# Reading the interface of a minibinder against dUTPase

The starting design is an 88-residue minibinder with five helices, lying across strands, loops and a short helix of deoxyuridine 5'-triphosphate nucleotidohydrolase (dUTPase).

Target: MGADEPAGPPELLIQRLREDAQVPERAYAGDAGLDLAACEAVELGPGERAVVATGLAVAIPEGYAGFVQPRSGLAATRGISVVNSPGLVDAGYRGEIKVVLLNTDPRETFTAEAGERIAQLVVLPVPALSVREVEELPPSERGTRGFGSSRAGRS

Starting design: SEIMRKFYKANYSKDGMKRLIAQGEHQLENPALYRKRMDEAFEELRNSESYTEDDEEWIEMYLAYFDSGGFQAFLRGAVAILKDLVAE

Binder helix 1 covers the target's Val122 and Leu124, and helix 2 reaches its Ala76 and Ser81. Helix 3 forms salt bridges with target Arg49, helix 4 runs along target Leu88 and Tyr93, and helix 5 meets target Phe67 and Pro86. All structures and binding effects here are computed rather than measured, so they may be mistaken.

Each variant edits the binder and is compared with the parent, meaning the best design so far.

## Along helices 3 and 4

We begin with glutamate in place of Leu45, a helix 3 residue that grazes the target's Val51 and Lys98. This variant is expected to be a much weaker binder. It has no reliable bound pose, but burying a carboxylate beside valine may cost more than the nearby lysine can repay.

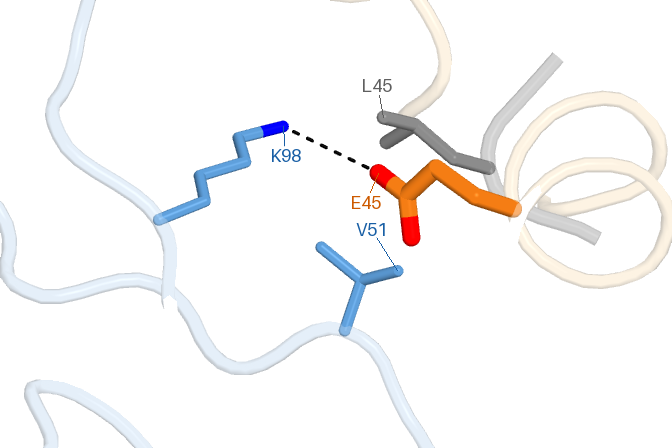
Glutamate (orange) in place of binder Leu45 (gray), with target Val51 and Lys98 (blue). Throughout, dashed lines are the polar contacts of just the one model drawn; the text goes by what most predictions agree on, which may be fewer bonds.

One turn earlier, aspartate goes in place of Ala41, which rests against target Ala50. The edit is predicted to be severely damaging, leaving no dependable model of the complex. A spot that accommodates a methyl group probably lacks the room or water access that aspartate needs.

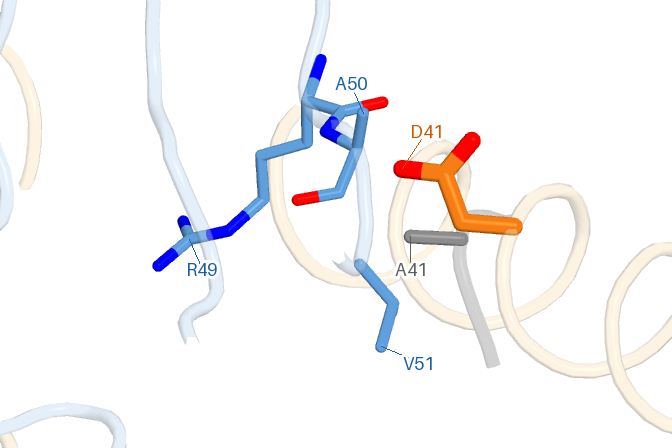
Aspartate in place of binder Ala41, with target Arg49, Ala50 and Val51.

On helix 4, Tyr65 leans on target Leu88, and phenylalanine in its place removes only the hydroxyl. This comes out ahead in the prediction and becomes the parent. The ring keeps Leu88 and adds target Phe67, although binder Arg37 stops packing against target Arg49. A wholly nonpolar ring likely suits these hydrophobic neighbors better.

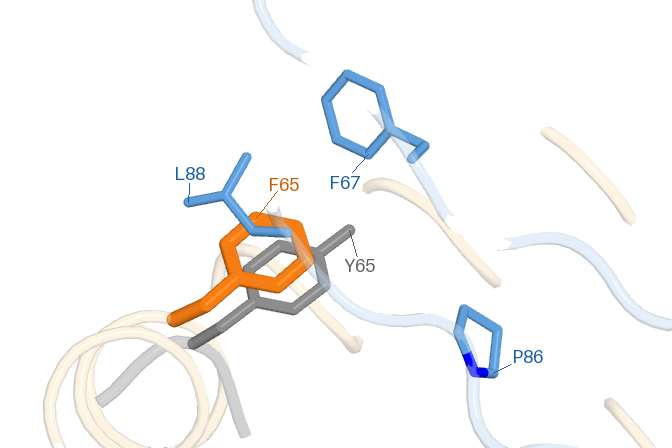
Phenylalanine in place of binder Tyr65, with target Phe67, Pro86 and Leu88.

The next variant has serine in place of Trp58 and arginine in place of Met61. The tryptophan spans target Val51, Tyr93, Lys98 and Val100, while the methionine covers target Leu88, Val89, Asp90 and Tyr93. Together the edits are computed to be strongly unfavorable, and no convincing pose emerges. Losing so much nonpolar surface is a plausible cause, but neither edit can be blamed individually.

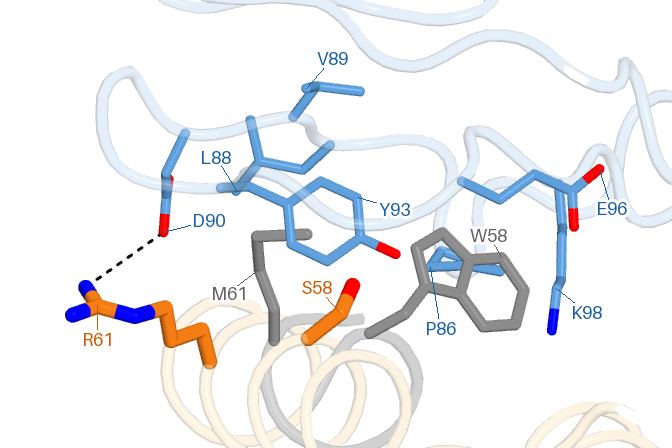
Serine and arginine in place of binder Trp58 and Met61, with target residues including Leu88, Asp90, Tyr93 and Lys98.

Binder Glu57 also lies against target Tyr93. With leucine in place of Glu57, the design falls far behind in the prediction and cannot be placed reliably on the target. The contacts do not explain this, since leucine is ordinarily a reasonable partner for an aromatic ring.

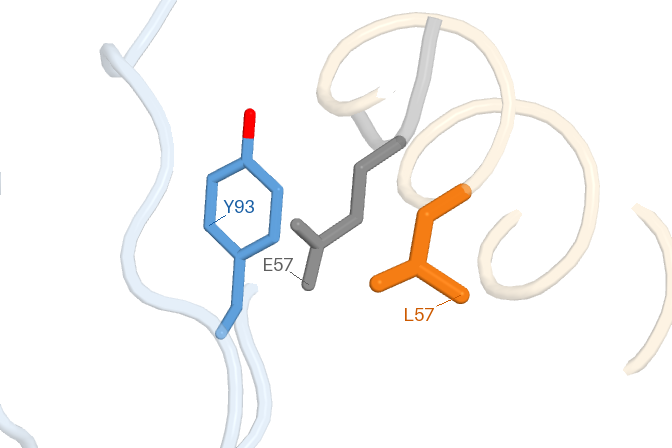
Leucine in place of binder Glu57, with target Tyr93.

Another pair puts tyrosine in place of Phe42, which contacts target Val51 and Val100, and serine in place of Asp54, which contacts target Gly95. The result is expected to be a weaker binder. Tyr42 only skims target Asn84 and Val100, and Ser54 is similarly loose against target Tyr93, Gly95 and Glu96. Among other shifts, binder Tyr8 loses its hydrogen bond to target Gln69. Looser packing at either edited site could be responsible.

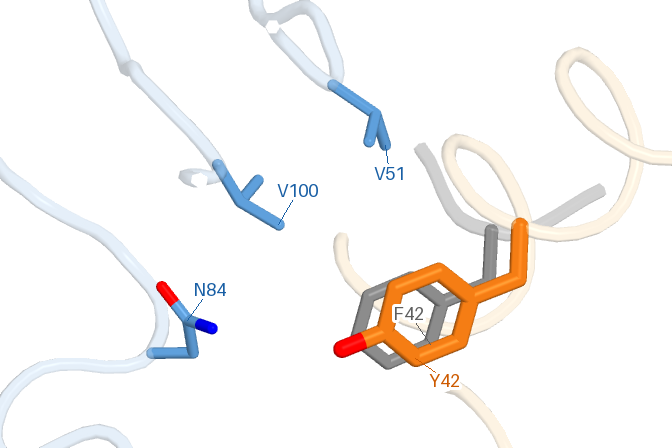
Tyrosine in place of binder Phe42, with target Val51, Asn84 and Val100.

Back on helix 4, leucine goes in place of Phe65, whose ring meets target Phe67 and Leu88. This is predicted to be highly damaging, with no trustworthy bound arrangement. Since both phenylalanine and tyrosine support a modelled complex, the site appears to need the reach or flat face of a ring, beyond simple hydrophobicity.

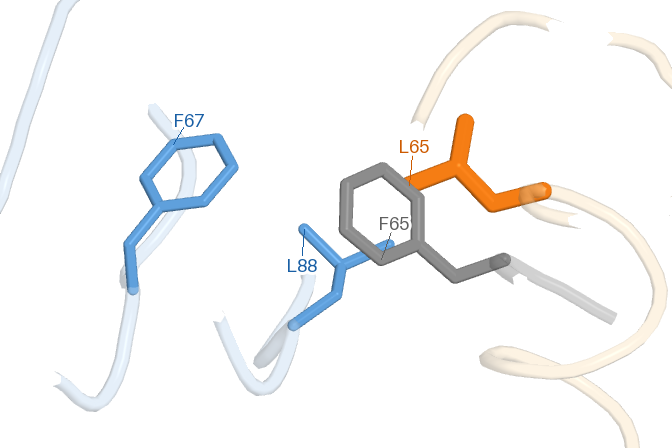
Leucine in place of binder Phe65, with target Phe67 and Leu88.

## Across the target from Pro70 to Leu88

In the loop after binder helix 1, Tyr12 hydrogen bonds to the backbone of target Pro70. Serine in place of Tyr12 is computed to be unfavorable. The serine bonds to target Ser72 instead, binder Leu20 and Gln23 pick up contacts, and binder Lys6 leaves target Asp31. Serine retains a hydroxyl, but presumably cannot deliver it as far or fill the same space.

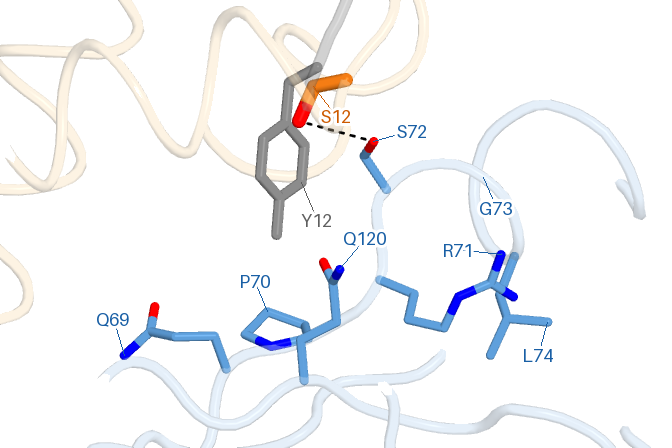
Serine in place of binder Tyr12, with target residues including Gln69, Pro70 and Ser72.

Now consider glutamine in place of Tyr62, a helix 4 residue resting on target Gly87 and Val100. This variant is expected to be a much stronger binder and becomes the parent. Gln62 hydrogen bonds to target Asn84 and to the backbone of target Leu88. Binder Met38 and Phe71 gain packing on target Val83 and Asn84, respectively, while a few contacts elsewhere lapse. An amide can both donate and accept hydrogen bonds, so it probably satisfies polar groups that the ring left unpaired.

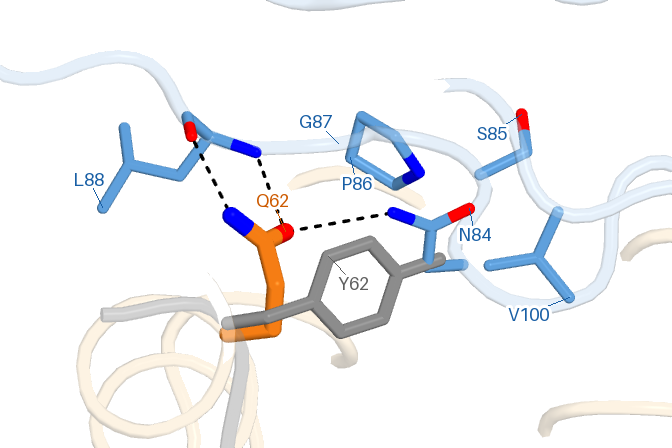
Glutamine in place of binder Tyr62, with target residues including Asn84, Gly87, Leu88 and Val100.

On helix 2, Arg19 touches target Ala76 in this parent. Lysine in place of Arg19 is predicted to be tolerated, with essentially no change, and is not carried forward. Lysine keeps that contact and hydrogen bonds to the Ala76 backbone, while binder Phe65 loses target Phe67. The two long, positive side chains seem roughly interchangeable here.

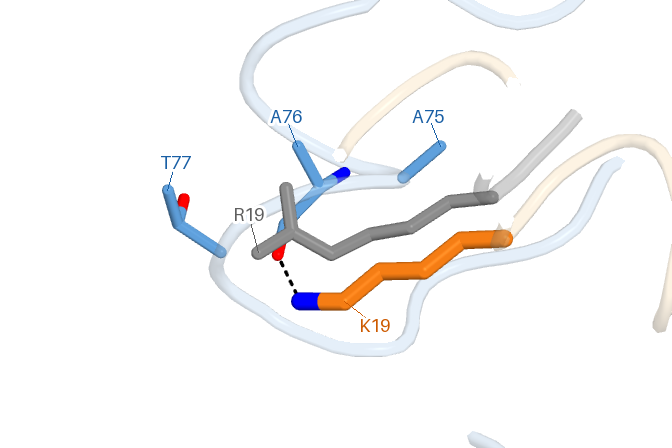
Lysine in place of binder Arg19, with target Ala75, Ala76 and Thr77.

Helix 5 takes alanine in place of Phe71 together with threonine in place of Leu75. The phenylalanine covers target Asn84, Ser85 and Pro86, and the leucine also meets Pro86. The pair is computed to be favorable, and both edits enter the parent. The new residues make only glancing contact, but binder Gln27 now hydrogen bonds to the backbone of target Ser85, and binder Gln23 settles against target Ser81. Binder Met38 shifts from target Val83 to Asn84, and some packing elsewhere is lost. Less bulk may let helix 2 seat more closely, though the contribution of each edit is unknown.

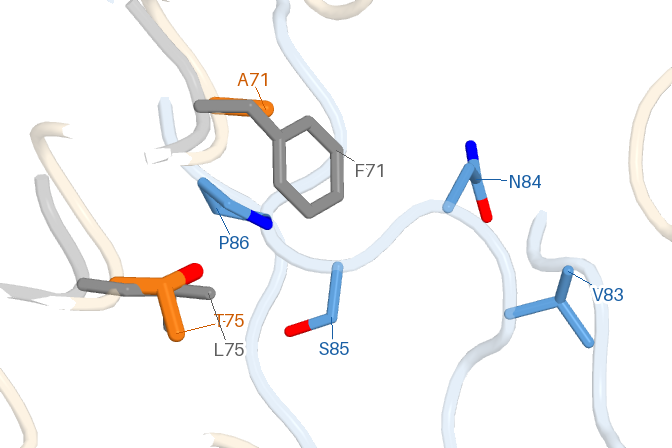
Alanine and threonine in place of binder Phe71 and Leu75, with target Val83, Asn84, Ser85 and Pro86.

## The methionines of helices 3 and 4

Lysine now goes in place of Met61, which still lies over target Leu88, Val89, Asp90 and Tyr93. The variant comes out behind in the prediction. Lysine keeps Leu88 and forms a salt bridge with Asp90, but gives up Val89 and Tyr93. The charge pair apparently fails to repay the lost packing and the cost of partly burying an ammonium group.

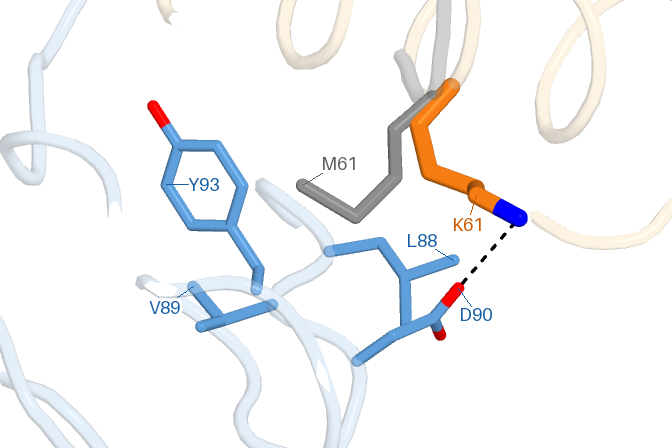
Lysine in place of binder Met61, with target Leu88, Val89, Asp90 and Tyr93.

On helix 3, Met38 sits against target Asn84. Phenylalanine in place of Met38 is expected to give a weaker binder. The ring keeps the same partner, and binder Ala41 and Trp58 gain contacts, but binder Arg19 and Gln23 lose their packing on target Ala75 and Ser81. Perhaps a rigid ring disturbs the seating of helix 2 where flexible methionine can adapt.

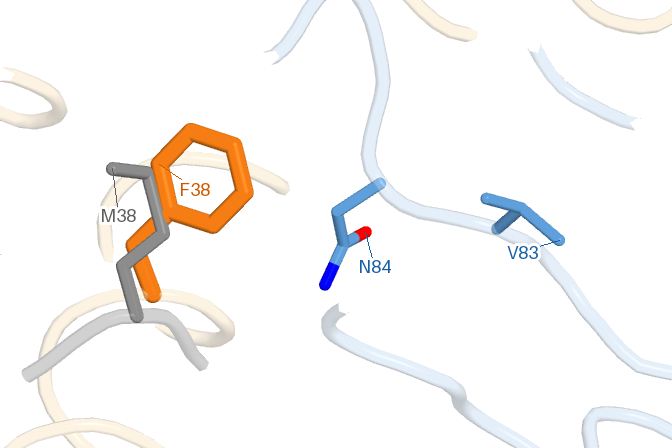
Phenylalanine in place of binder Met38, with target Val83 and Asn84.

## Facing the target's short helix

Binder Ser13, a loop residue, hydrogen bonds through its backbone to target Ser72. Aspartate in place of Ser13 comes out about level in the prediction, so the parent stays. The aspartate has no persistent target contact, while binder Met4 regains target Val122. Either the lost bond matters little or the changes offset each other.

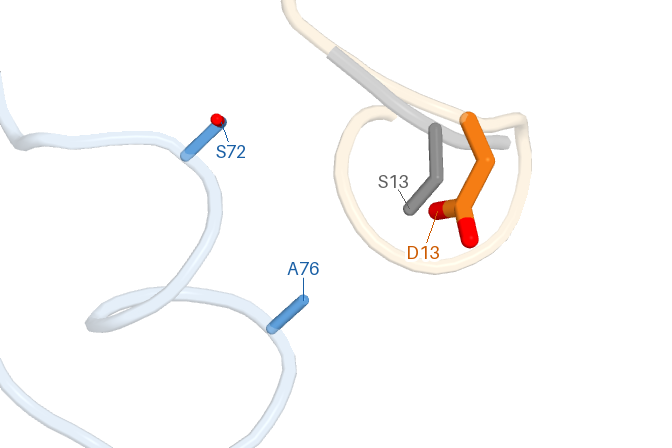
Aspartate in place of binder Ser13, with target Ser72 and Ala76.

Alanine in place of Arg19 shortens a side chain that now contacts target Ala75 and Ala76. The edit is predicted to be advantageous and is carried forward. Ala19 keeps Ala75, while binder Met4 and Tyr34 gain packing on target Val122 and Val83. Given that lysine merely matched arginine, this small nonpolar patch likely prefers a compact, helix-friendly residue to a long charged one.

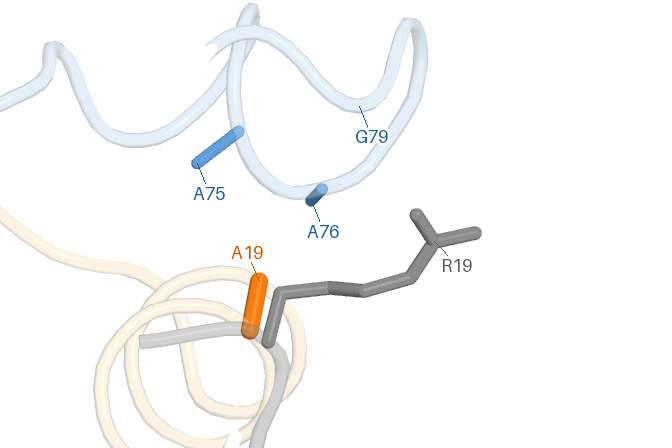
Alanine in place of binder Arg19, with target Ala75, Ala76 and Gly79.

A turn away, glutamate goes in place of Asp15, which only brushes target Ala76. This is computed to be about neutral and is not kept. Glutamate makes the same marginal contact, suggesting that an extra methylene matters little at this edge.

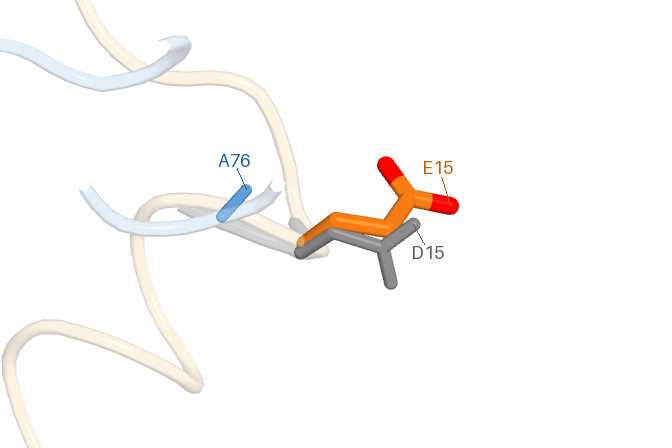
Glutamate in place of binder Asp15, with target Ala76.

## The interface as a whole

The best design carries Ala19, Gln62, Phe65, Ala71 and Thr75. It is expected to be a much stronger binder than the start, and its interface is modelled with confidence.

Final design: SEIMRKFYKANYSKDGMKALIAQGEHQLENPALYRKRMDEAFEELRNSESYTEDDEEWIEMQLAFFDSGGAQAFTRGAVAILKDLVAE

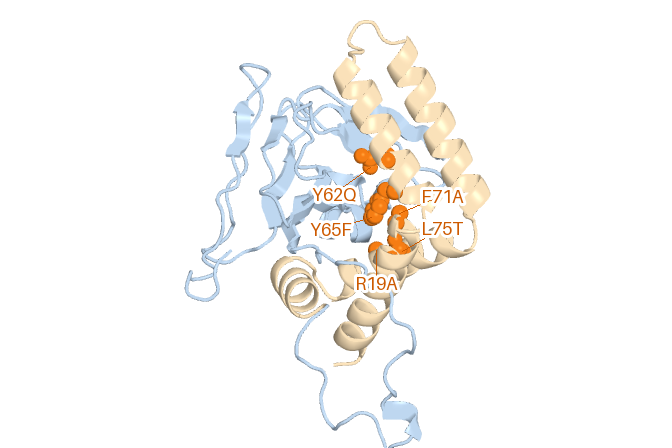
The final complex, with the target pale blue, the binder pale orange and the side chains that differ from the start as orange spheres.

The predictions favor a helix 4 that combines nonpolar cover with a well-placed amide. That means phenylalanine at binder position 65 against target Phe67 and Leu88, methionine at 61 reaching target Val89 and Tyr93, and glutamine at 62 bonding to target Asn84 and the Leu88 backbone. Binder Trp58 adds broad packing, though it is never edited alone. The binder's Ile3, Met4 and Phe7, and the salt bridges from its Glu40 and Glu44 to target Arg49, also belong to the modelled interface but are untested.

Around that center, the predictions prefer tyrosine at binder position 12, alanine at 19, flexible methionine at 38, and smaller residues at 71 and 75 taken together. They disfavor acidic residues at 41 and 45, leucine at 57 or 65, and trading the packing of Met61 for a salt bridge.